Researcher: What surface of the target does this binder cover?

Modeller: A mostly helical patch and the neighbouring strand on holo-[acyl-carrier-protein] synthase from an unclassified Elusimicrobiota bacterium. All structures and outcomes here are computed predictions, not measurements.

Researcher: The target sequence is: MRYRQAAQPGQERDGALMPSKPRKQPPAVAGLGVDLAEVARIKRLAAKPAFLKRVFTLGELAYAGKSKNRFERLAARFAVKEAVIKALDETSLPLNAIEVENTESGRPRVGVRGRPGLQLMVSISHTATYAVAAVIAFKA

The starting minibinder, 64 residues long, is: MTEEEFRERLREIAEKLAPRYGEEIAAKVRRRVLEAGIRSPNMRRALVDWLEGSEEAVRYVASL

A model of the two together, with the target as the first chain:
């Protein structure tokens, strides 16, 4: 905490003695969501094509299908989607409208179809048995 | 994978699928993948690899 923001710059306001104004400020947090998904449950549900179609995008299925850890990967994506819904408080949002991917470095990213300006941060951890995801949504 | 590379790889995949599954299924798989609107280079690569390596992937996409 900066305290009472000791680092504010400054000429543009009354505070000529204030520190330099930051060039960029982070957006405010609008919500937080956390979800835990059991890998075995996802494996059972994934035996049904209708579940896969309703929950996952084609890209997510492709990414998981290339791995011996397929169901761990699917459980992680499921946990992210549920965490997104909680962070946004949007229980009607279709799960397959939420898309999780990994960057070249392996870092997860998440977005929602039709909402390119929505800023979300995500973190994932998992074992062979469970995946957990945390999502922060930011104000526009 | 760029969009141009992706389209070329999907054309190649459809050519490989046609002898096994017929022209209709091969065209359907290609069409449905393009209709999914995948923009991520990493997801495009994963999808190409999945379709090339898995009969189940072909059947799943054809069933959409």

How do they meet?

Modeller: Binder A36, M43, A46, L47, W50 and Y60 gather around the target helix carrying L58, G59, L61 and A62. Binder S40 and N42 hydrogen bond to the target's strand. Each trial mutates the parent, meaning the best binder so far.

Researcher: The first trial combines V33->M, S40->V and Y60->F. Is that a stronger binder than the parent, or a weaker one?

Modeller: A weaker one, by prediction. In the parent, V33 grazes target L58, S40 hydrogen bonds to target E101, and Y60 to the backbone of target K53. The variant has no reliable placement. Losing both hydroxyls may be why, though the mutations cannot be separated.

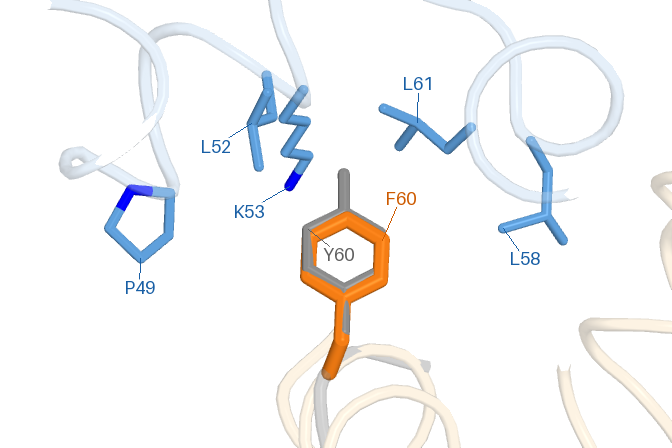
Y60->F laid onto the parent's pose, with the old side chain gray, the new one orange, and target residues including K53 and L58 blue. Dashes in these pictures mark polar contacts in a single prediction; some don't hold up in repeat predictions, and the text doesn't count them.

Researcher: Does binding get worse or better with W50->M, Y60->Q and V61->S?

Modeller: Worse, the prediction suggests. Binder W50 covers target L61, A62 and G65, binder Y60 lies against target L52, L58 and L61, and binder V61 skims target L58. No dependable arrangement emerges for the replacements, plausibly because two broad rings are gone from a hydrophobic patch.

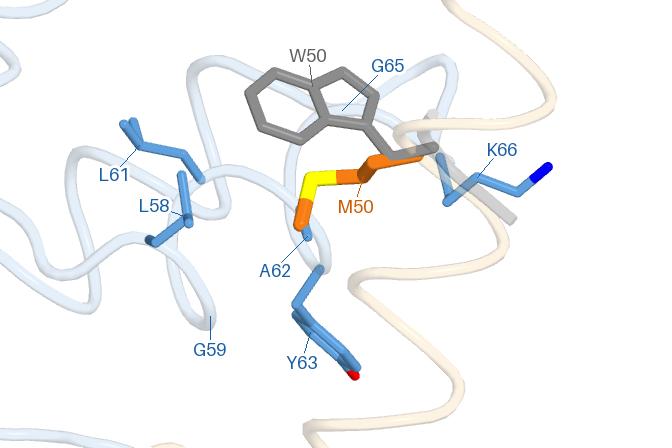
W50->M overlaid on the parent's pose, beside target L61, A62 and G65.

Researcher: What do S40->K, D49->L and L64->F do to binding?

Modeller: They greatly weaken predicted binding. The original serine bonds to target E101, the aspartate rests against target K66, and the leucine against target K53. Lysine could in principle pair with the glutamate, but the variant's position is too uncertain to assign new contacts.

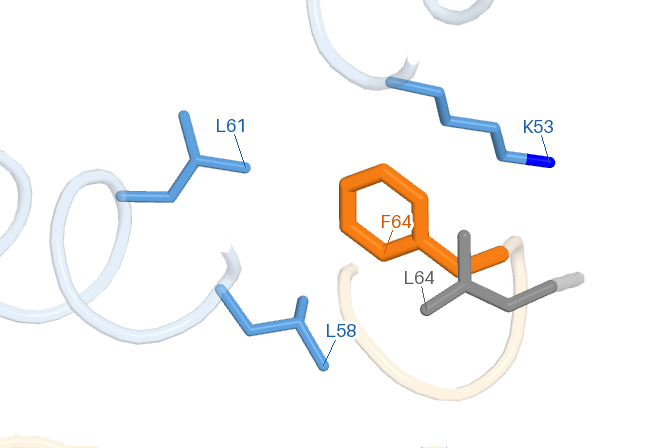
L64->F near target K53, L58 and L61.

Researcher: Is a variant with M43->K, A46->L and L47->R stronger or weaker?

Modeller: Far weaker, as modelled. Binder M43 spans target G59, E99 and E101, while binder A46 and L47 meet target A62. The variant finds no convincing fit, perhaps because two positive charges and extra bulk enter a closely packed area.

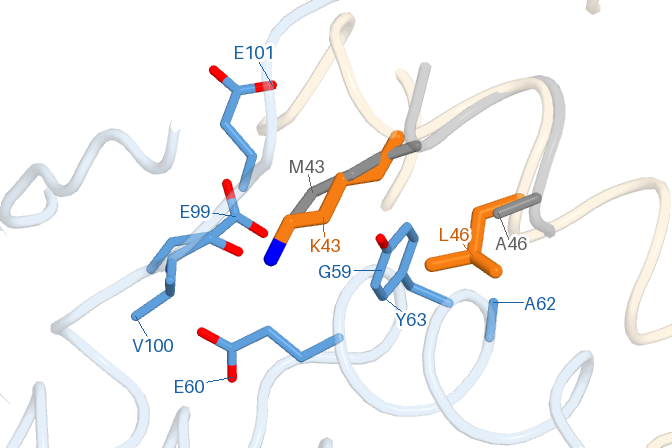
M43->K and A46->L on the parent's pose, with target G59, A62, E99 and E101.

Researcher: Is binding worse or better with N42->S, W50->V and Y60->M?

Modeller: Much worse, according to the prediction. Both rings over target L61 go, along with the asparagine that bonds to the backbone of target N102. The new contacts are unresolved, but smaller side chains probably cover this surface poorly.

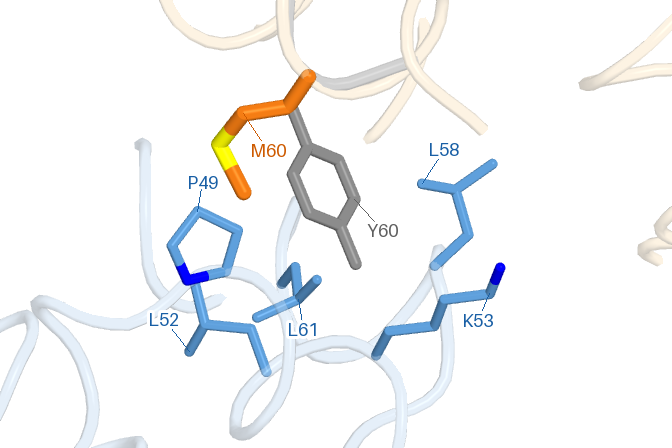
Y60->M superimposed on the parent's pose, near target L52, K53, L58 and L61.

Researcher: What is the effect of A46->V and L47->M?

Modeller: They greatly strengthen predicted binding, and this becomes the parent. Binder V46 keeps target A62 and also reaches Y63. Binder M47 keeps target L58 but gives up the leucine's contact with A62. Elsewhere, binder N42 gains target E104 and binder L64 gains target L58. Flexible methionine may let the helices settle together, though this trial does not isolate it.

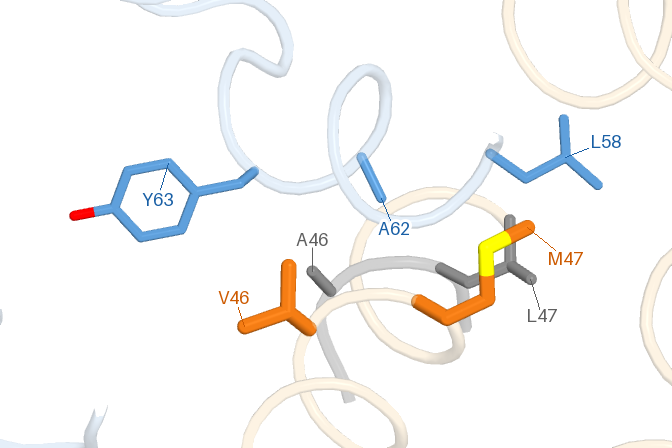
A46->V and L47->M with target L58, A62 and Y63.

Researcher: Do R30->E, V46->A and E52->L make a stronger binder or a weaker one?

Modeller: A stronger one, as computed, and all three carry forward. Binder positions 30 and 52 have no stable target contact before or after. Restored A46 keeps target A62 and loses Y63, while binder I38 gains target G59 and binder M43 gains target E60 and E99. The valine thus appears dispensable, but contacts at the mutated sites do not explain the gain.

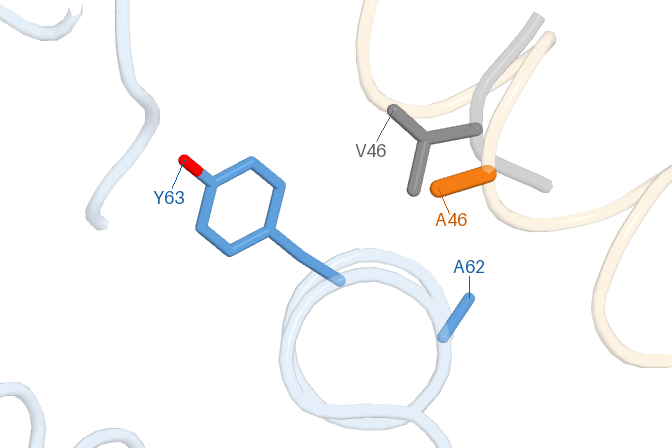
V46->A beside target A62 and Y63.

Researcher: With R32->Y, A36->V and Y60->M, does binding get worse or better?

Modeller: Much worse, in the prediction. All three original residues touch target L58, the arginine only lightly. The variant cannot be placed with confidence. Crowding that leucine while removing the tyrosine's ring and hydrogen bond could account for it.

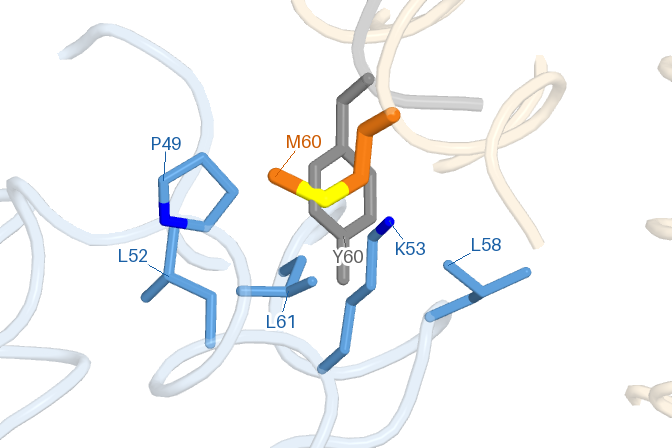
Y60->M among target P49, L52, K53, L58 and L61.

Researcher: What do A36->Q and N42->G do?

Modeller: They sharply weaken modelled binding. Binder Q36 still touches target L58, but glycine loses the asparagine's hydrogen bonds to the backbone of target N102 and T103. Binder I38 also leaves target G59. Glycine may additionally loosen the binder's third helix.

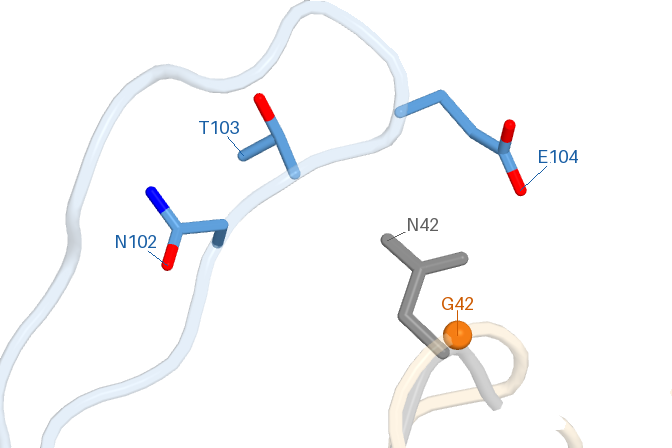
N42->G beside target N102, T103 and E104.

Researcher: Is the I38->M and E56->K variant stronger or weaker than the parent?

Modeller: It is predicted to be weaker. Binder I38 touches target G59, and binder E56 forms salt bridges with target K66 and R70. Neither replacement holds a contact, and lysine probably suits that positive patch poorly. Binder S40 also switches from target E101 to E99, and binder N42 loses its hydrogen bonds. Extra packing by binder M43 and W50 apparently does not compensate.

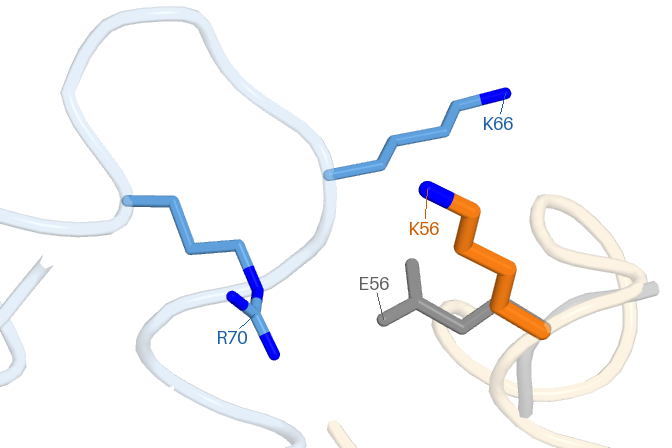
E56->K with target K66 and R70.

Researcher: Does binding get worse or better with A36->W, N42->E and S54->E?

Modeller: Far worse, as computed. The parent has alanine against target L58, asparagine bonded to the target's strand, and serine against target K66. The variant has no trustworthy pose. Tryptophan may be too large, and binder E42 could be repelled by target E101 and E104.

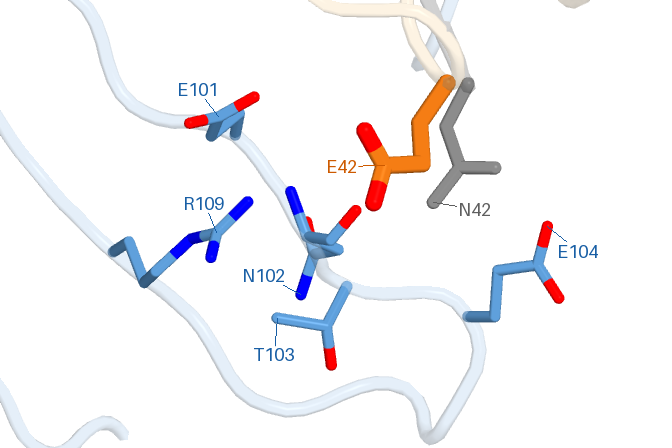
N42->E laid onto the parent's pose, near target E101, N102, T103 and E104.

Researcher: How do A36->L, I38->M and E56->Q affect binding?

Modeller: They are expected to weaken it greatly. The first two alter residues touching target L58 and G59, and neutral glutamine cannot form the glutamate's salt bridges with target K66 and R70. Either change could matter, since the variant's placement is uncertain.

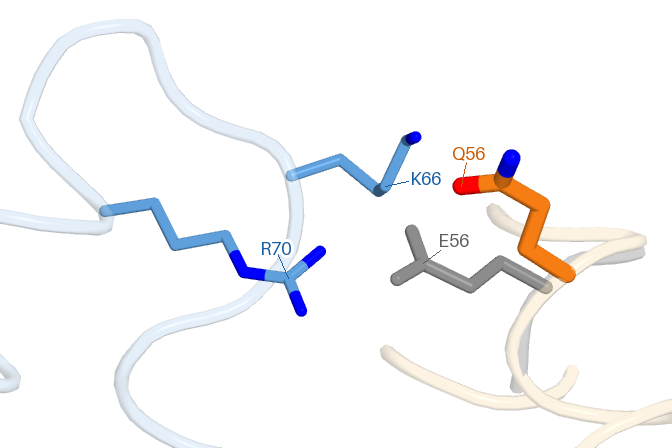
E56->Q overlaid on the parent's pose, with target K66 and R70.

Researcher: Is the binder stronger or weaker with I38->F, S40->D and M43->V?

Modeller: Much weaker, by prediction. Binder F38 keeps target G59 and adds L58, but binder D40 loses the bond to target E101, possibly through charge repulsion. Binder V43 only brushes target G59, where methionine also reaches E60, E99 and E101, so it seems too short. Binder A36 loses its packing too, and binder N42 its hydrogen bonds.

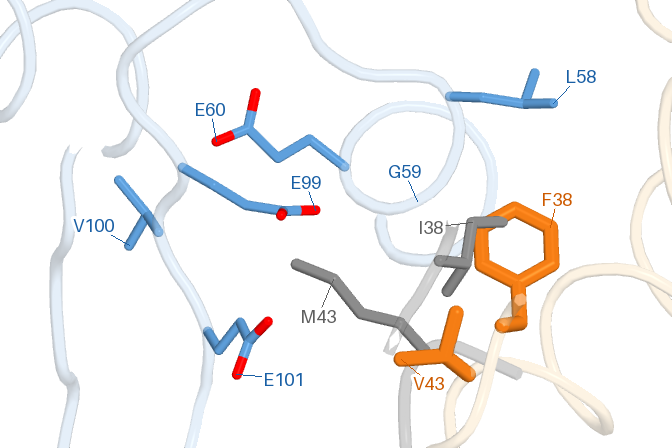
M43->V and I38->F with target L58, G59, E60, E99 and E101.

Researcher: Do A36->R and E56->R make binding worse or better?

Modeller: Worse, as modelled. Binder R36 retains contact with target L58, but binder R56 puts a positive charge near target R70 in place of a salt bridge. Repulsion is a likely contributor, and binder I38 also loses target G59.

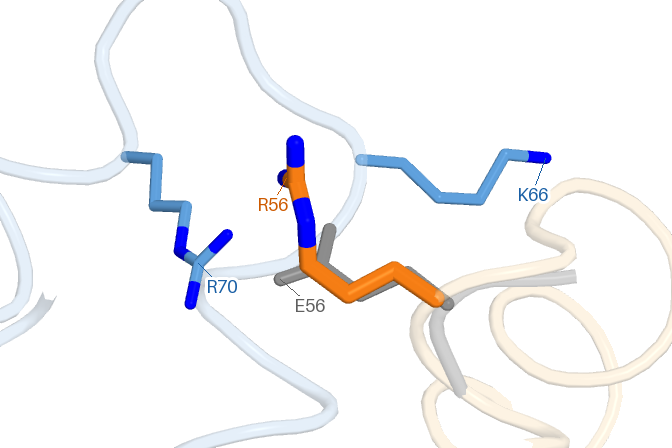
E56->R near target K66 and R70.

Researcher: What do I13->V, R39->E and N42->R do to binding?

Modeller: They strengthen predicted binding, giving a new parent. Binder positions 13 and 39 make no lasting target contact in either form. Binder R42 trades the hydrogen bonds to target N102 and T103 for packing against E104, and binder I38 loses its hold on target G59. Arginine may suit this acidic neighbourhood, but no salt bridge appears and its contribution is not isolated.

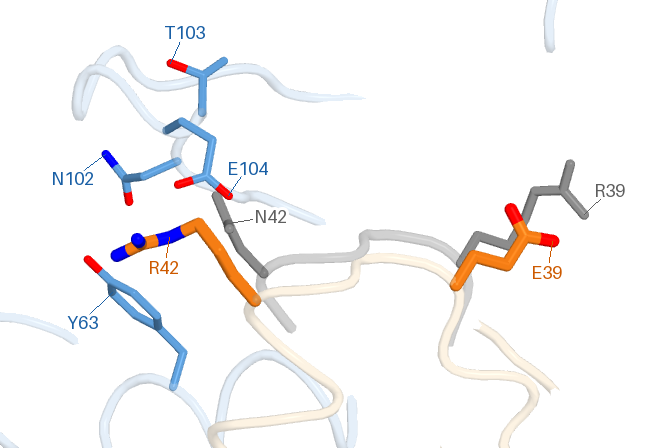
N42->R and R39->E with target Y63, N102, T103 and E104.

Researcher: Do I25->K, I38->L and Y60->F give a stronger binder or a weaker one?

Modeller: A far weaker one in the prediction, so the parent stays. Binder position 25 remains out of contact, and L38 loses the isoleucine's faint touch on target G59. Binder F60 still meets target P49, L52, K53 and L61, but loses L58 and the K53 backbone bond. Binder S40 shifts from target E101 to E99, and binder R42 approaches the like-charged target R109. The tyrosine hydroxyl may help hold the interface in register.

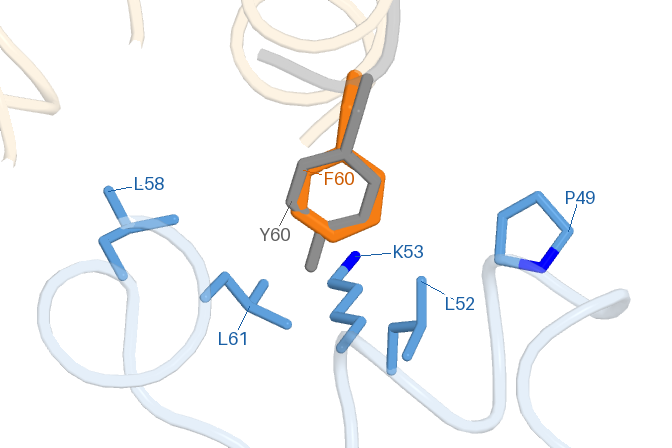
Y60->F among target P49, L52, K53, L58 and L61.

Researcher: Which design is best overall?

Modeller: The one carrying I13->V, R30->E, R39->E, N42->R, L47->M and E52->L. Its interface is confidently modelled, and it is predicted to bind far better than the start. Its sequence is: MTEEEFRERLREVAEKLAPRYGEEIAAKVERRVLEAGIESPRMRRAMVDWLLGSEEAVRYVASL

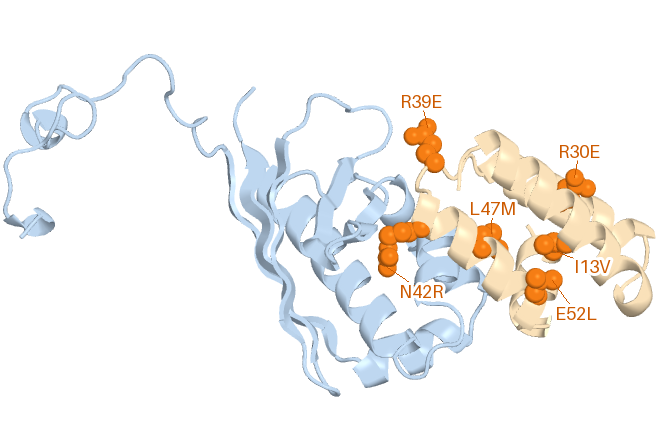
The whole final complex, with the target pale blue, the binder pale orange, and side chains that differ from the start as orange spheres.

Researcher: What does this target want from a binder?

Modeller: The predictions favor hydrophobic cover over target L58, L61 and A62, supplied by small binder residues at 36 and 46, methionine at 47, and the rings of W50 and Y60. That tyrosine also bonds to the backbone of target K53, and every variant replacing it fares worse.

Around that centre, they favor a long, uncharged binder M43 spanning the target's helix and strand, binder S40 bonding to target E101, and an acidic binder E56 facing target R70. Binder position 42 can use asparagine against the target's backbone or arginine against target E104.

They argue against shrinking the binder's aromatics, enlarging A36, shortening M43, putting positive charges at 43 and 47, or removing the negative charge at 56. Because every trial combines mutations, these preferences remain inferences.